User: The target is a polyketide cyclase from an unclassified Hydrogenophaga: MLIEHRITISTPPGPIFQIYADVPHWRQWDPDTRAATLDGPLAAGSRGTLTPTQGNTVPMVVTFADPARGFTVESRIPLLLRMVFEHEMTPLGPSQTEVVHRVTLSGLLSSLIGPALKRQLDAGLPVTLARLKQMAETGSPD

The starting binder is an antibody Fv: VH: EVQLQQSGPELVKPGASVKISCKASGYKSTFPLVNWVKQSHGKSLEWIGNILNFRGLISYNQKFKGKATLTVDKSSTTAYMELRSLTSEDSAVYYCTRIGDNSPGMAYWGQGTTLTVSS VL: DIVMTQSHKFMSTSVGDRVSITCKASQDVKNHLAWYQQKPGQSPKLLIYSADSRYTGVPDRFTGSGSGTDFTFTISSVQAEDLAVYYCQQSSGETQTFGGGTKLEIK

Here is the predicted structure of the unmutated complex.
């Protein structure tokens, strides 16, 4: 199962990645996140936790990060659920970047919870992207 | 081993509400997917819904939207189902269930809670 | 909602017989099908998940087969303790649904 949303931000990728790399402040642009930690920089192999506004804290691992391209994190319930959260940046011009947030679900639980999670993410990801745009373009959270 | 202990039987009047609890022991996962199932006397099983304590994920059978409310206690291993505006049609045995550690099937079942709605 | 139909409400058998219980889905449920046993006065017990996988501790005489819309649950050699109602259940749709049950009676 795949959920994907996108937005165009009127900055180069660098300022957007600085917002992504400020992991303790993710709640400023992601209203579904109450808290986030990493044991190192936003870089492949770093591990941490993500606490949603509702529900238990989940582990996360950064599987990809590039200041020009974005980053990816993965969370799992072993054997039952794999969640991959992609954050892609593609330059469209000197002061324009397309940003794609994509969530992929796989595993045995994906059929049991996937429809509910898709509805939640289809409602929430556009809001997350709009806040990210505002922060990157103005330097101020919404 | 996972065991599910439900609150005891309920005898209530029409129009009342009831809140059934389901407490897990022996729990090894941080992500319990808890299902609730109704069994009316002499009838089959009906799935009411499920709740996962992750991002507030709750799914309801359309038949039970507005009737049932599913919650979990974040500081404990207890799930709850509240049934409101009770009628005699709500009289049944109610089960909480959990999936197995390595399977999507409902491997763990509570002992059941008998609800009797009597005027 | 996906309707699960068990064509036989009752089946009579003898100890040692092979018995098969069928379950038909109104839509493709892939392999997202489970079988449960409910003995009198007890909670249901999971026997088979993912159409053909036995849950931990379930005896080898219990097997499941099928995919898509047509499923079969088989007891290869019925024992006296197999007196129960057997339910199929799908988890492919947003609303999970059970079959009406098949009561296995021992002659």
């Amino acid at each position: 199962m795949l959920i994907e949303h996108r937005i165009t931000i009127s900055t180069p990728p660098g300022p957007i990645f600085q917002i992504y790399a400020d992991v303790p402040h993710w709640r400023q642009w992601d209203p579904d996140t109450r808290a986030a930690t990493l044991d190192g920089p936003l870089a492949a192999g770093s591990r941490g936790t993500l606490t949603p506004t509702q529900g238990n804290t989940v582990p996360m691992v950064v599987t990809f990060a590039d200041p020009a391209r974005g980053f990816t994190v993965e969370s799992r319930i072993p054997l039952l659920l794999r969640m991959v959260f992609e954050h892609e940046m593609t330059p469209l011009g000197p002061s324009q970047t397309e940003v794609v947030h994509r969530v992929t679900l796989s595993g045995l639980l994906s059929s049991l919870i996937g429809p509910a999670l898709k509805r939640q993410l289809d409602a929430g990801l556009p809001v997350t992207l709009a806040r990210l745009k505002q922060m990157a373009e103005t330097g101020s959270p919404d | 081993e996972v065991q599910l202990q439900q609150s005891g039987p309920e005898l209530v009047k029409p129009g009342a509400s009831v809140k059934i609890s389901c407490k897990a022991s022996g729990y090894k996962s941080t992500f319990p997917l808890v299902n609730w199932v109704k069994q009316s006397h002499g009838k089959s099983l009906e799935w009411i819904g499920n709740i996962l304590n992750f991002r507030g994920l709750i799914s309801y059978n359309q038949k039970f939207k507005g009737k049932a409310t599913l919650t979990v206690d974040k500081s404990s291993t207890t799930a709850y189902m509240e049934l409101r505006s009770l009628t005699s049609e709500d009289s049944a045995v109610y089960y909480c269930t959990r999936i197995g550690d390595n399977s999507p099937g409902m491997a763990y079942w509570g002992q059941g809670t008998t609800l009797t709605v009597s005027s | 909602d996906i309707v699960m139909t068990q064509s036989h409400k009752f089946m009579s058998t003898s100890v040692g017989d092979r018995v098969s219980i069928t379950c038909k889905a109104s839509q493709d449920v892939k392999n997202h099908l489970a079988w449960y046993q409910q003995k009198p006065g007890q909670s249901p017990k999971l026997l088979i998940y993912s159409a053909d996988s036995r849950y931990t501790g379930v005896p080898d005489r219990f097997t499941g087969s099928g995919s898509g819309t047509d499923f079969t649950f088989t007891i290869s050699s019925v024992q006296a303790e197999d007196l129960a109602v057997y339910y199929c259940q799908q988890s492919s749709g947003e609303t999970q649904t059970f079959g009406g049950g098949t009561k296995l009676e021992i002659k």

Where does it sit?

Reply: All structures and binding effects here are predictions, not measurements. Numbering is sequential along each chain, and binder residues are marked heavy or light.

Heavy CDR-H2 lies between the target's Q54–N56 loop, hydrophobic strand residues V58 and M83, and a helix carrying I113, A116, L117 and Q120. Heavy F31, L33 and I99 add hydrophobic packing, while light E94 pairs with target R119.

User: What do heavy L33M and R55I do in the first round?

Reply: They are predicted to weaken binding, so the start remains the current lead. In CDR-H1, heavy M33 keeps target L112 but loses L109 and I113. In CDR-H2, heavy I55 reaches target M83 and L117, giving up arginine's salt bridge to D32 and hydrogen bonds to Q54 and Q120. The new packing probably cannot replace that network, though either mutation could contribute.

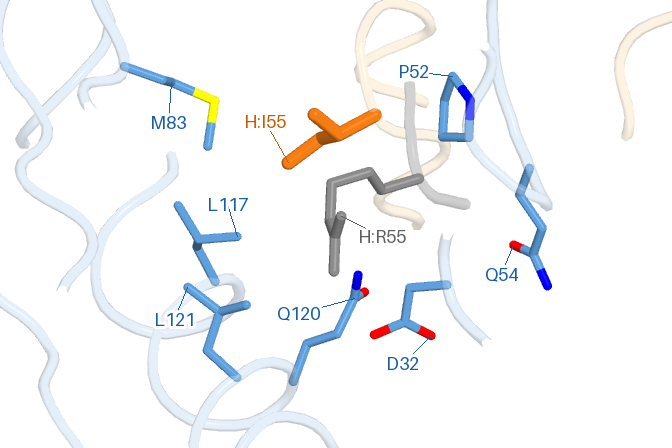
Heavy R55I, old side chain gray and new orange, with target D32, Q54, M83, L117 and Q120 in blue. In every panel, a dashed line is a polar contact in that particular model; the text counts only contacts that most of the models share.

User: How about heavy F54S?

Reply: It is predicted to be very harmful and is dropped. The CDR-H2 phenylalanine rests against target V58 and M83, and with serine there is no reliable pose. A small polar side chain probably leaves that hydrophobic patch uncovered.

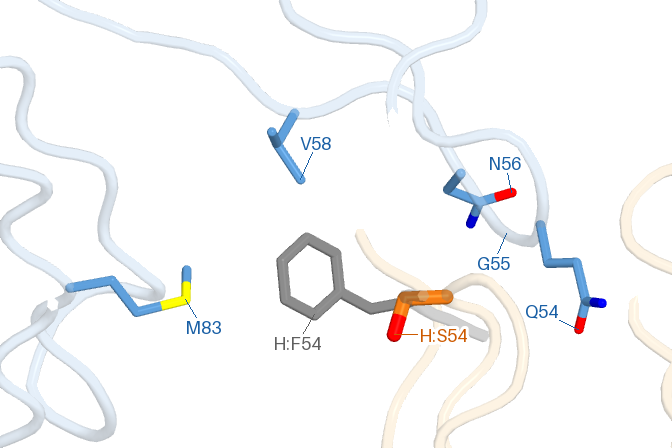
Heavy F54S overlaid on the earlier pose, near target V58 and M83.

User: And heavy L33W with L52E?

Reply: This pair is predicted to weaken binding greatly and is discarded. Both leucines contact target I113, and heavy L33 also meets L109 and L112. The variant cannot be placed confidently. Tryptophan may crowd this surface, or glutamate may bury an unpaired charge.

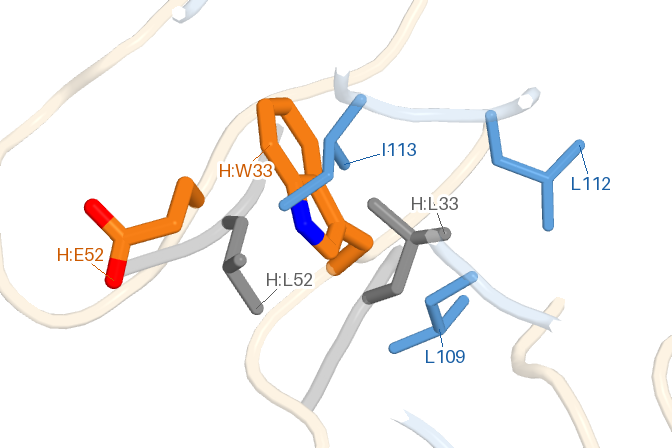
Heavy L33W and L52E overlaid on the earlier pose, near target L109, L112 and I113.

User: What about heavy N53Y and L57K in CDR-H2?

Reply: They are predicted to be very harmful, leaving the current lead unchanged. Heavy N53 hydrogen-bonds to target N56, and heavy L57 lies against target A116 and L117. No dependable pose emerges. A bulky ring could disturb the loop pairing, and lysine's charge may suit the nonpolar helix face poorly.

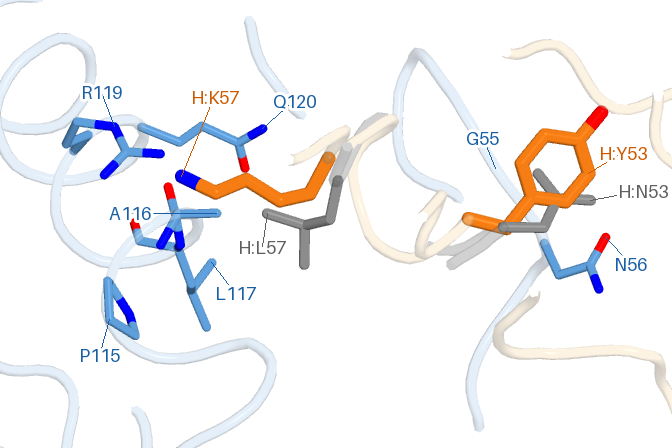
Heavy N53Y and L57K overlaid on the earlier pose, near target N56, A116 and L117.

User: What does light S91N do?

Reply: It is predicted to be helpful, and this variant becomes the current lead. Either residue at this CDR-L3 position only grazes target S111 and L112, but light Q96 now packs against target L112. The benefit may be indirect, through the way the loop settles.

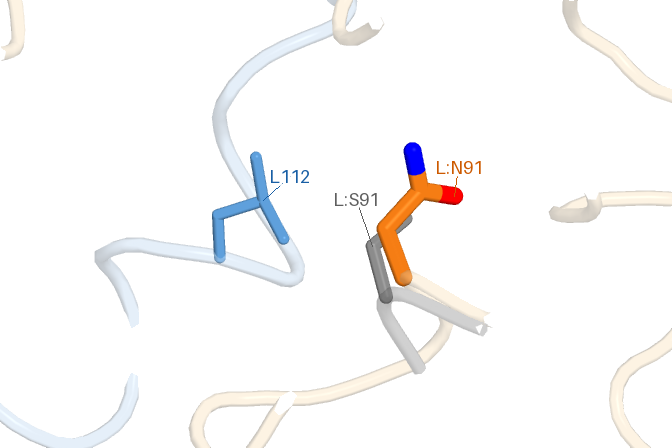
Light S91N beside target L112.

User: How do heavy N102K and P104E fare?

Reply: They are predicted to weaken binding sharply and are not kept. In CDR-H3, heavy N102 skims target L79, L80 and L108, and heavy P104 skims L108 and L112. The variant's pose is uncertain. Two charges beside these leucines may be costly, as may losing proline's rigidity.

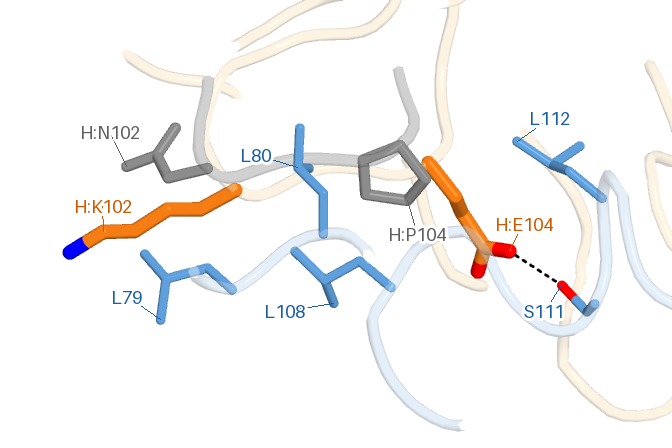
Heavy N102K and P104E near target L79, L80, L108 and L112.

User: And heavy G100Y with light S92G?

Reply: The combination is predicted to be harmful and is dropped. Despite its size, heavy Y100 in CDR-H3 only brushes target L80, as glycine does. Light G92 in CDR-L3 loses serine's marginal contact with target S111. These small differences explain little, though changed loop flexibility could matter.

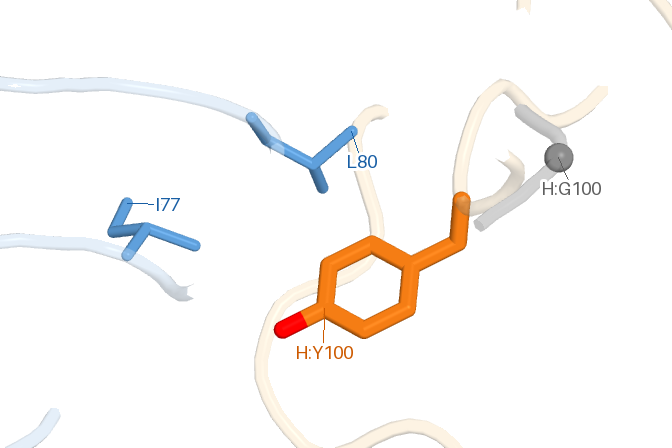
Heavy G100Y near target I77 and L80.

User: What happens with heavy I58L and light E94Y?

Reply: Binding is predicted to weaken greatly, so neither stays. Heavy position 58 in CDR-H2 remains at the fringe of target A116. In CDR-L3, light Y94 keeps target P115 and both packs against and hydrogen-bonds to R119, but glutamate's salt bridge is gone. The pose shifts, and light Q96 loses target L112. The missing charge pair is a plausible cause, though it is not isolated.

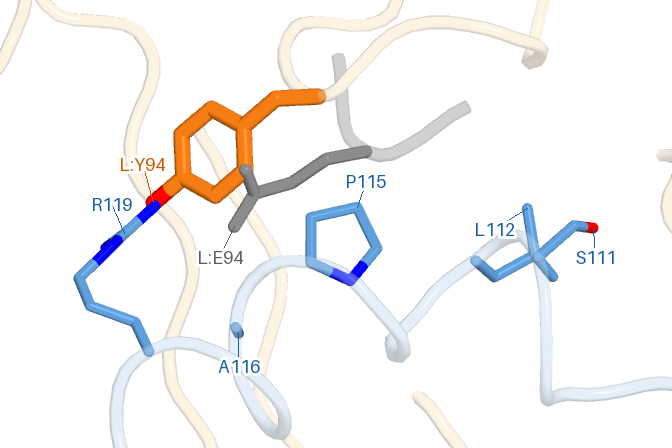
Light E94Y near target P115 and R119.

User: How about heavy L52D and L57V?

Reply: They are predicted to be very harmful and are set aside. The leucines cover target I113, A116 and L117, whereas the variant has no trustworthy pose. Aspartate brings charge to a hydrophobic surface, and valine may be too short to reach the helix.

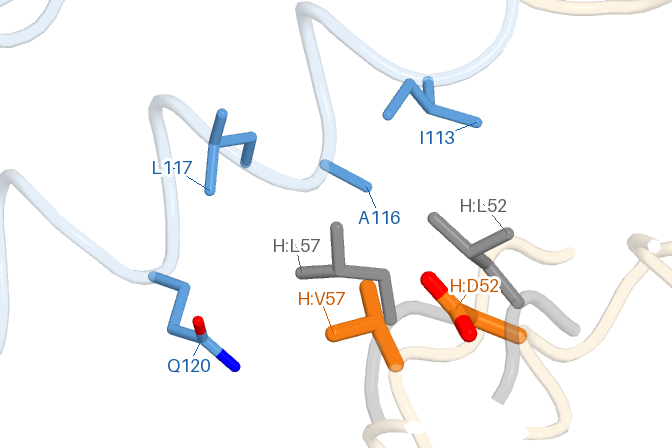
Heavy L52D and L57V overlaid on the earlier pose, near target I113, A116 and L117.

User: And light H32F, in CDR-L1?

Reply: It is predicted to weaken binding, so histidine stays. Histidine has no stable target contact, while phenylalanine packs against target S111. That added contact does not explain the decline.

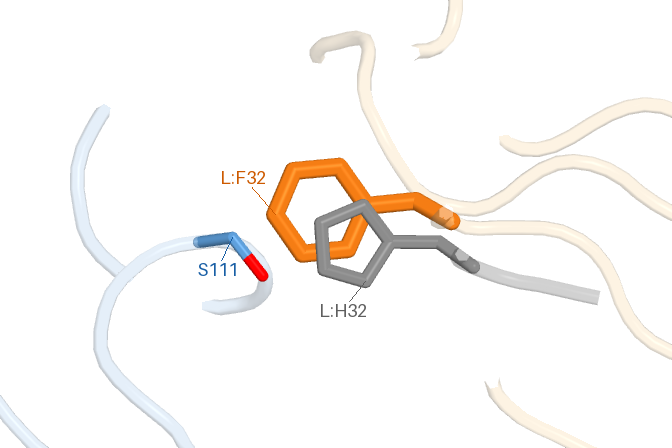
Light H32F beside target S111.

User: What do heavy S103Y and P104R do?

Reply: This round is predicted to be very harmful, and the current lead stands. The original CDR-H3 residues sit at the edge of target L80, L108 and L112, and the variant cannot be positioned reliably. Both rounds that replace heavy P104 with a charged residue fare badly, suggesting that a compact nonpolar residue suits this spot, although each includes another mutation.

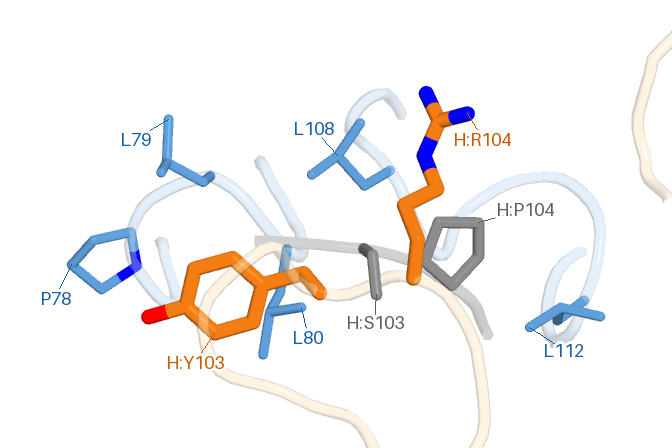
Heavy S103Y and P104R near target L80, L108 and L112.

User: What about heavy G56N and N102E?

Reply: Together they are predicted to strengthen binding, and both join light S91N in the current lead. In CDR-H2, heavy N56 packs against and hydrogen-bonds to target Q54, which glycine hardly reaches. Heavy E102 only grazes target L108. Elsewhere, heavy P104 gains packing with target L112, and light S92 gains a backbone hydrogen bond to target S111. Asparagine's amide plausibly suits the polar loop, but the two mutations' effects cannot be separated.

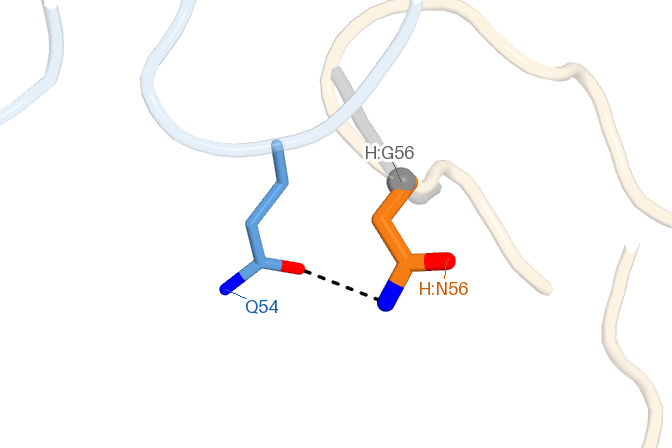
Heavy G56N beside target Q54.

User: And light N91S, restoring the original serine?

Reply: The reversal is predicted to be very harmful, so asparagine stays. Direct contact is marginal either way. Heavy F31 and L33 gain some packing, but heavy P104 loses target L112 and light S92 loses its bond to target S111. This supports an indirect role for light N91 in arranging nearby loops.

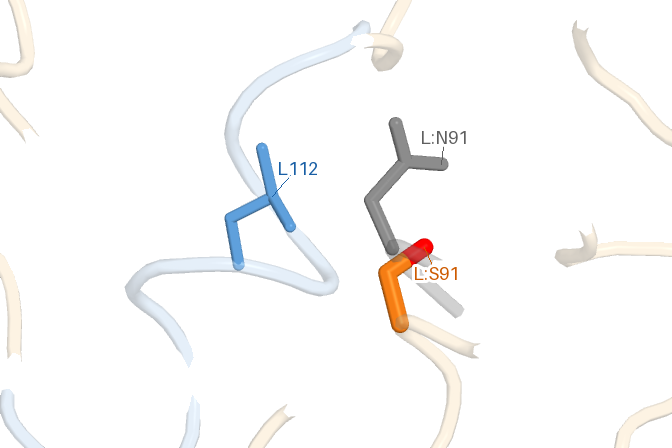
Light N91S beside target L112.

User: How do heavy L52F and I58T fare?

Reply: They are predicted to be helpful and enter the current lead. Heavy F52 keeps leucine's contact with target I113 and extends to I77 and L81. Heavy T58 makes a backbone hydrogen bond to target R119, which isoleucine only brushes, and heavy F54 gains target F85. The larger ring probably fills hydrophobic space between helix and strands, consistent with the poor showing of acidic residues there, though threonine may share the credit.

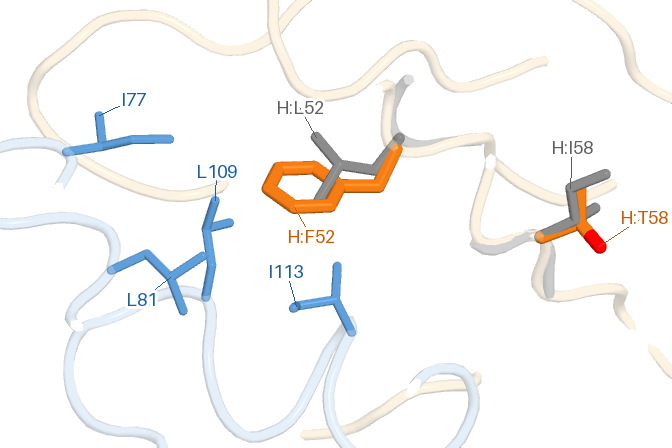
Heavy L52F and I58T with target I77, L81 and I113.

User: What happens with heavy E102M and light E94F?

Reply: Binding is predicted to weaken sharply, and both glutamates stay. Heavy E102 only skims target L80 and L108, while light E94 has a backbone hydrogen bond with target S111, packing with P115 and the R119 salt bridge. The variant has no reliable pose. As with tyrosine, removing the charge at light 94 is the likelier cause, but remains unproven.

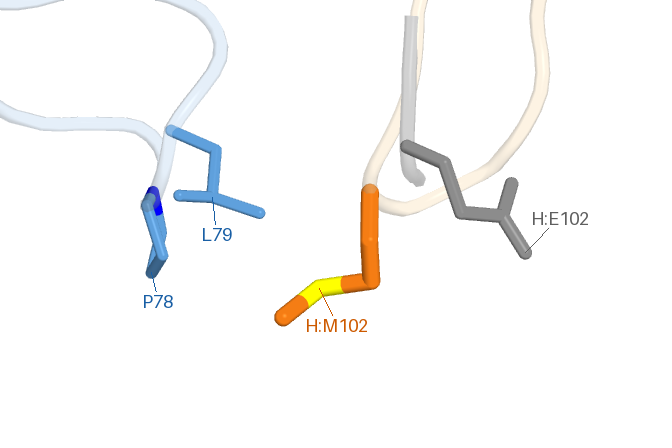
Heavy E102M overlaid on the earlier pose, near target P78 and L79.

User: And heavy F54E with D101S?

Reply: They are predicted to be very harmful and are discarded. Heavy F54 now nestles among target P52, V58, M83 and F85, whereas heavy D101 in CDR-H3 has only glancing contact with target P78 to L80. The variant's placement is uncertain. Glutamate, like serine earlier, probably cannot replace the ring's hydrophobic packing.

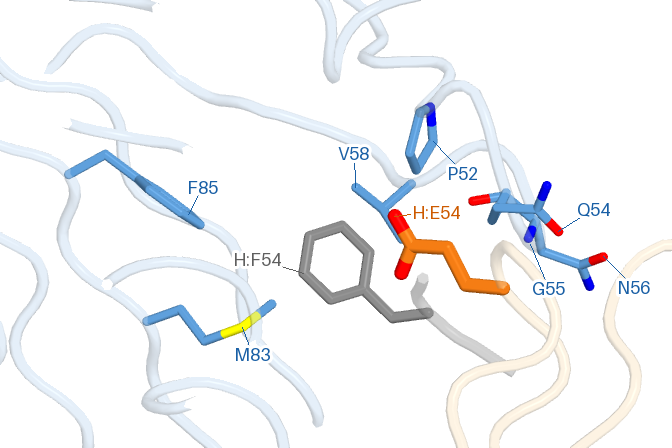
Heavy F54E overlaid on the earlier pose, near target P52, V58, M83 and F85.

User: What about heavy N53G and R55S?

Reply: These are predicted to weaken binding greatly and are not kept. The backbone hydrogen bonds to target N56 and Q54 survive. However, glycine loses the packing against target N56, and serine loses the D32 salt bridge, P52 packing and Q120 hydrogen bonds. Heavy P104 also loses its packing, while heavy L33 gains some. Backbone pairing alone appears insufficient.

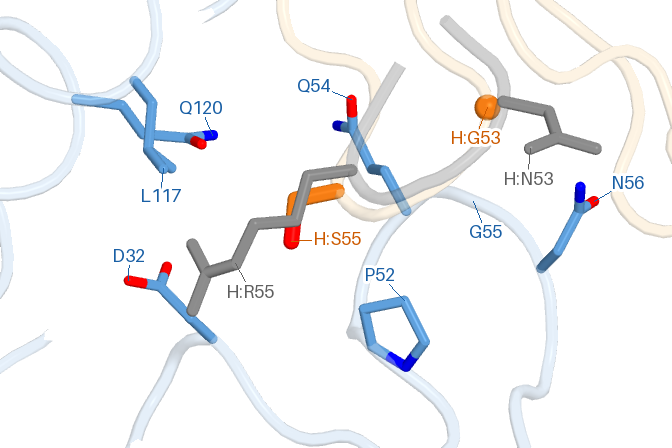
Heavy N53G and R55S near target D32, Q54, N56 and Q120.

User: Which design comes out best overall?

Reply: The one with heavy L52F, G56N, I58T and N102E plus light S91N, which together are predicted to strengthen binding greatly over the start, with a confidently modelled interface: VH: EVQLQQSGPELVKPGASVKISCKASGYKSTFPLVNWVKQSHGKSLEWIGNIFNFRNLTSYNQKFKGKATLTVDKSSTTAYMELRSLTSEDSAVYYCTRIGDESPGMAYWGQGTTLTVSS VL: DIVMTQSHKFMSTSVGDRVSITCKASQDVKNHLAWYQQKPGQSPKLLIYSADSRYTGVPDRFTGSGSGTDFTFTISSVQAEDLAVYYCQQNSGETQTFGGGTKLEIK

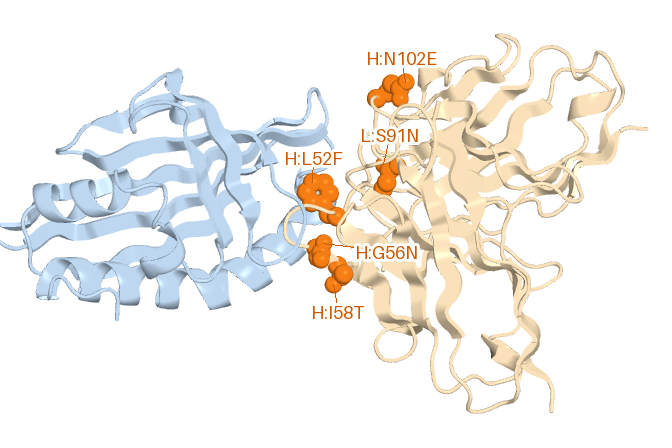
The final complex, with the target pale blue, the binder pale orange and side chains that differ from the start as orange spheres.

User: So what does this target want from a binder?

Reply: The predictions favor an interface centred on CDR-H2. Aromatic heavy F52 and F54 cover the hydrophobic strand residues, and nonpolar heavy L57 lies along the helix. Around them, heavy R55 supplies a long, positive side chain for target D32 and Q120, the heavy N53 and N56 amides meet the polar loop, and heavy T58 adds a backbone bond to target R119.

They also favor an acidic light E94 opposite target R119, nonpolar heavy I99 and P104 by the target's leucine patch, and asparagine at light 91, apparently for loop support.

They argue against small polar or charged replacements at heavy 52 and 54, charge at heavy 57 or 104, and trading either salt bridge for packing. Most of these lessons come from paired mutations, so the clearest evidence concerns heavy F54 and light N91.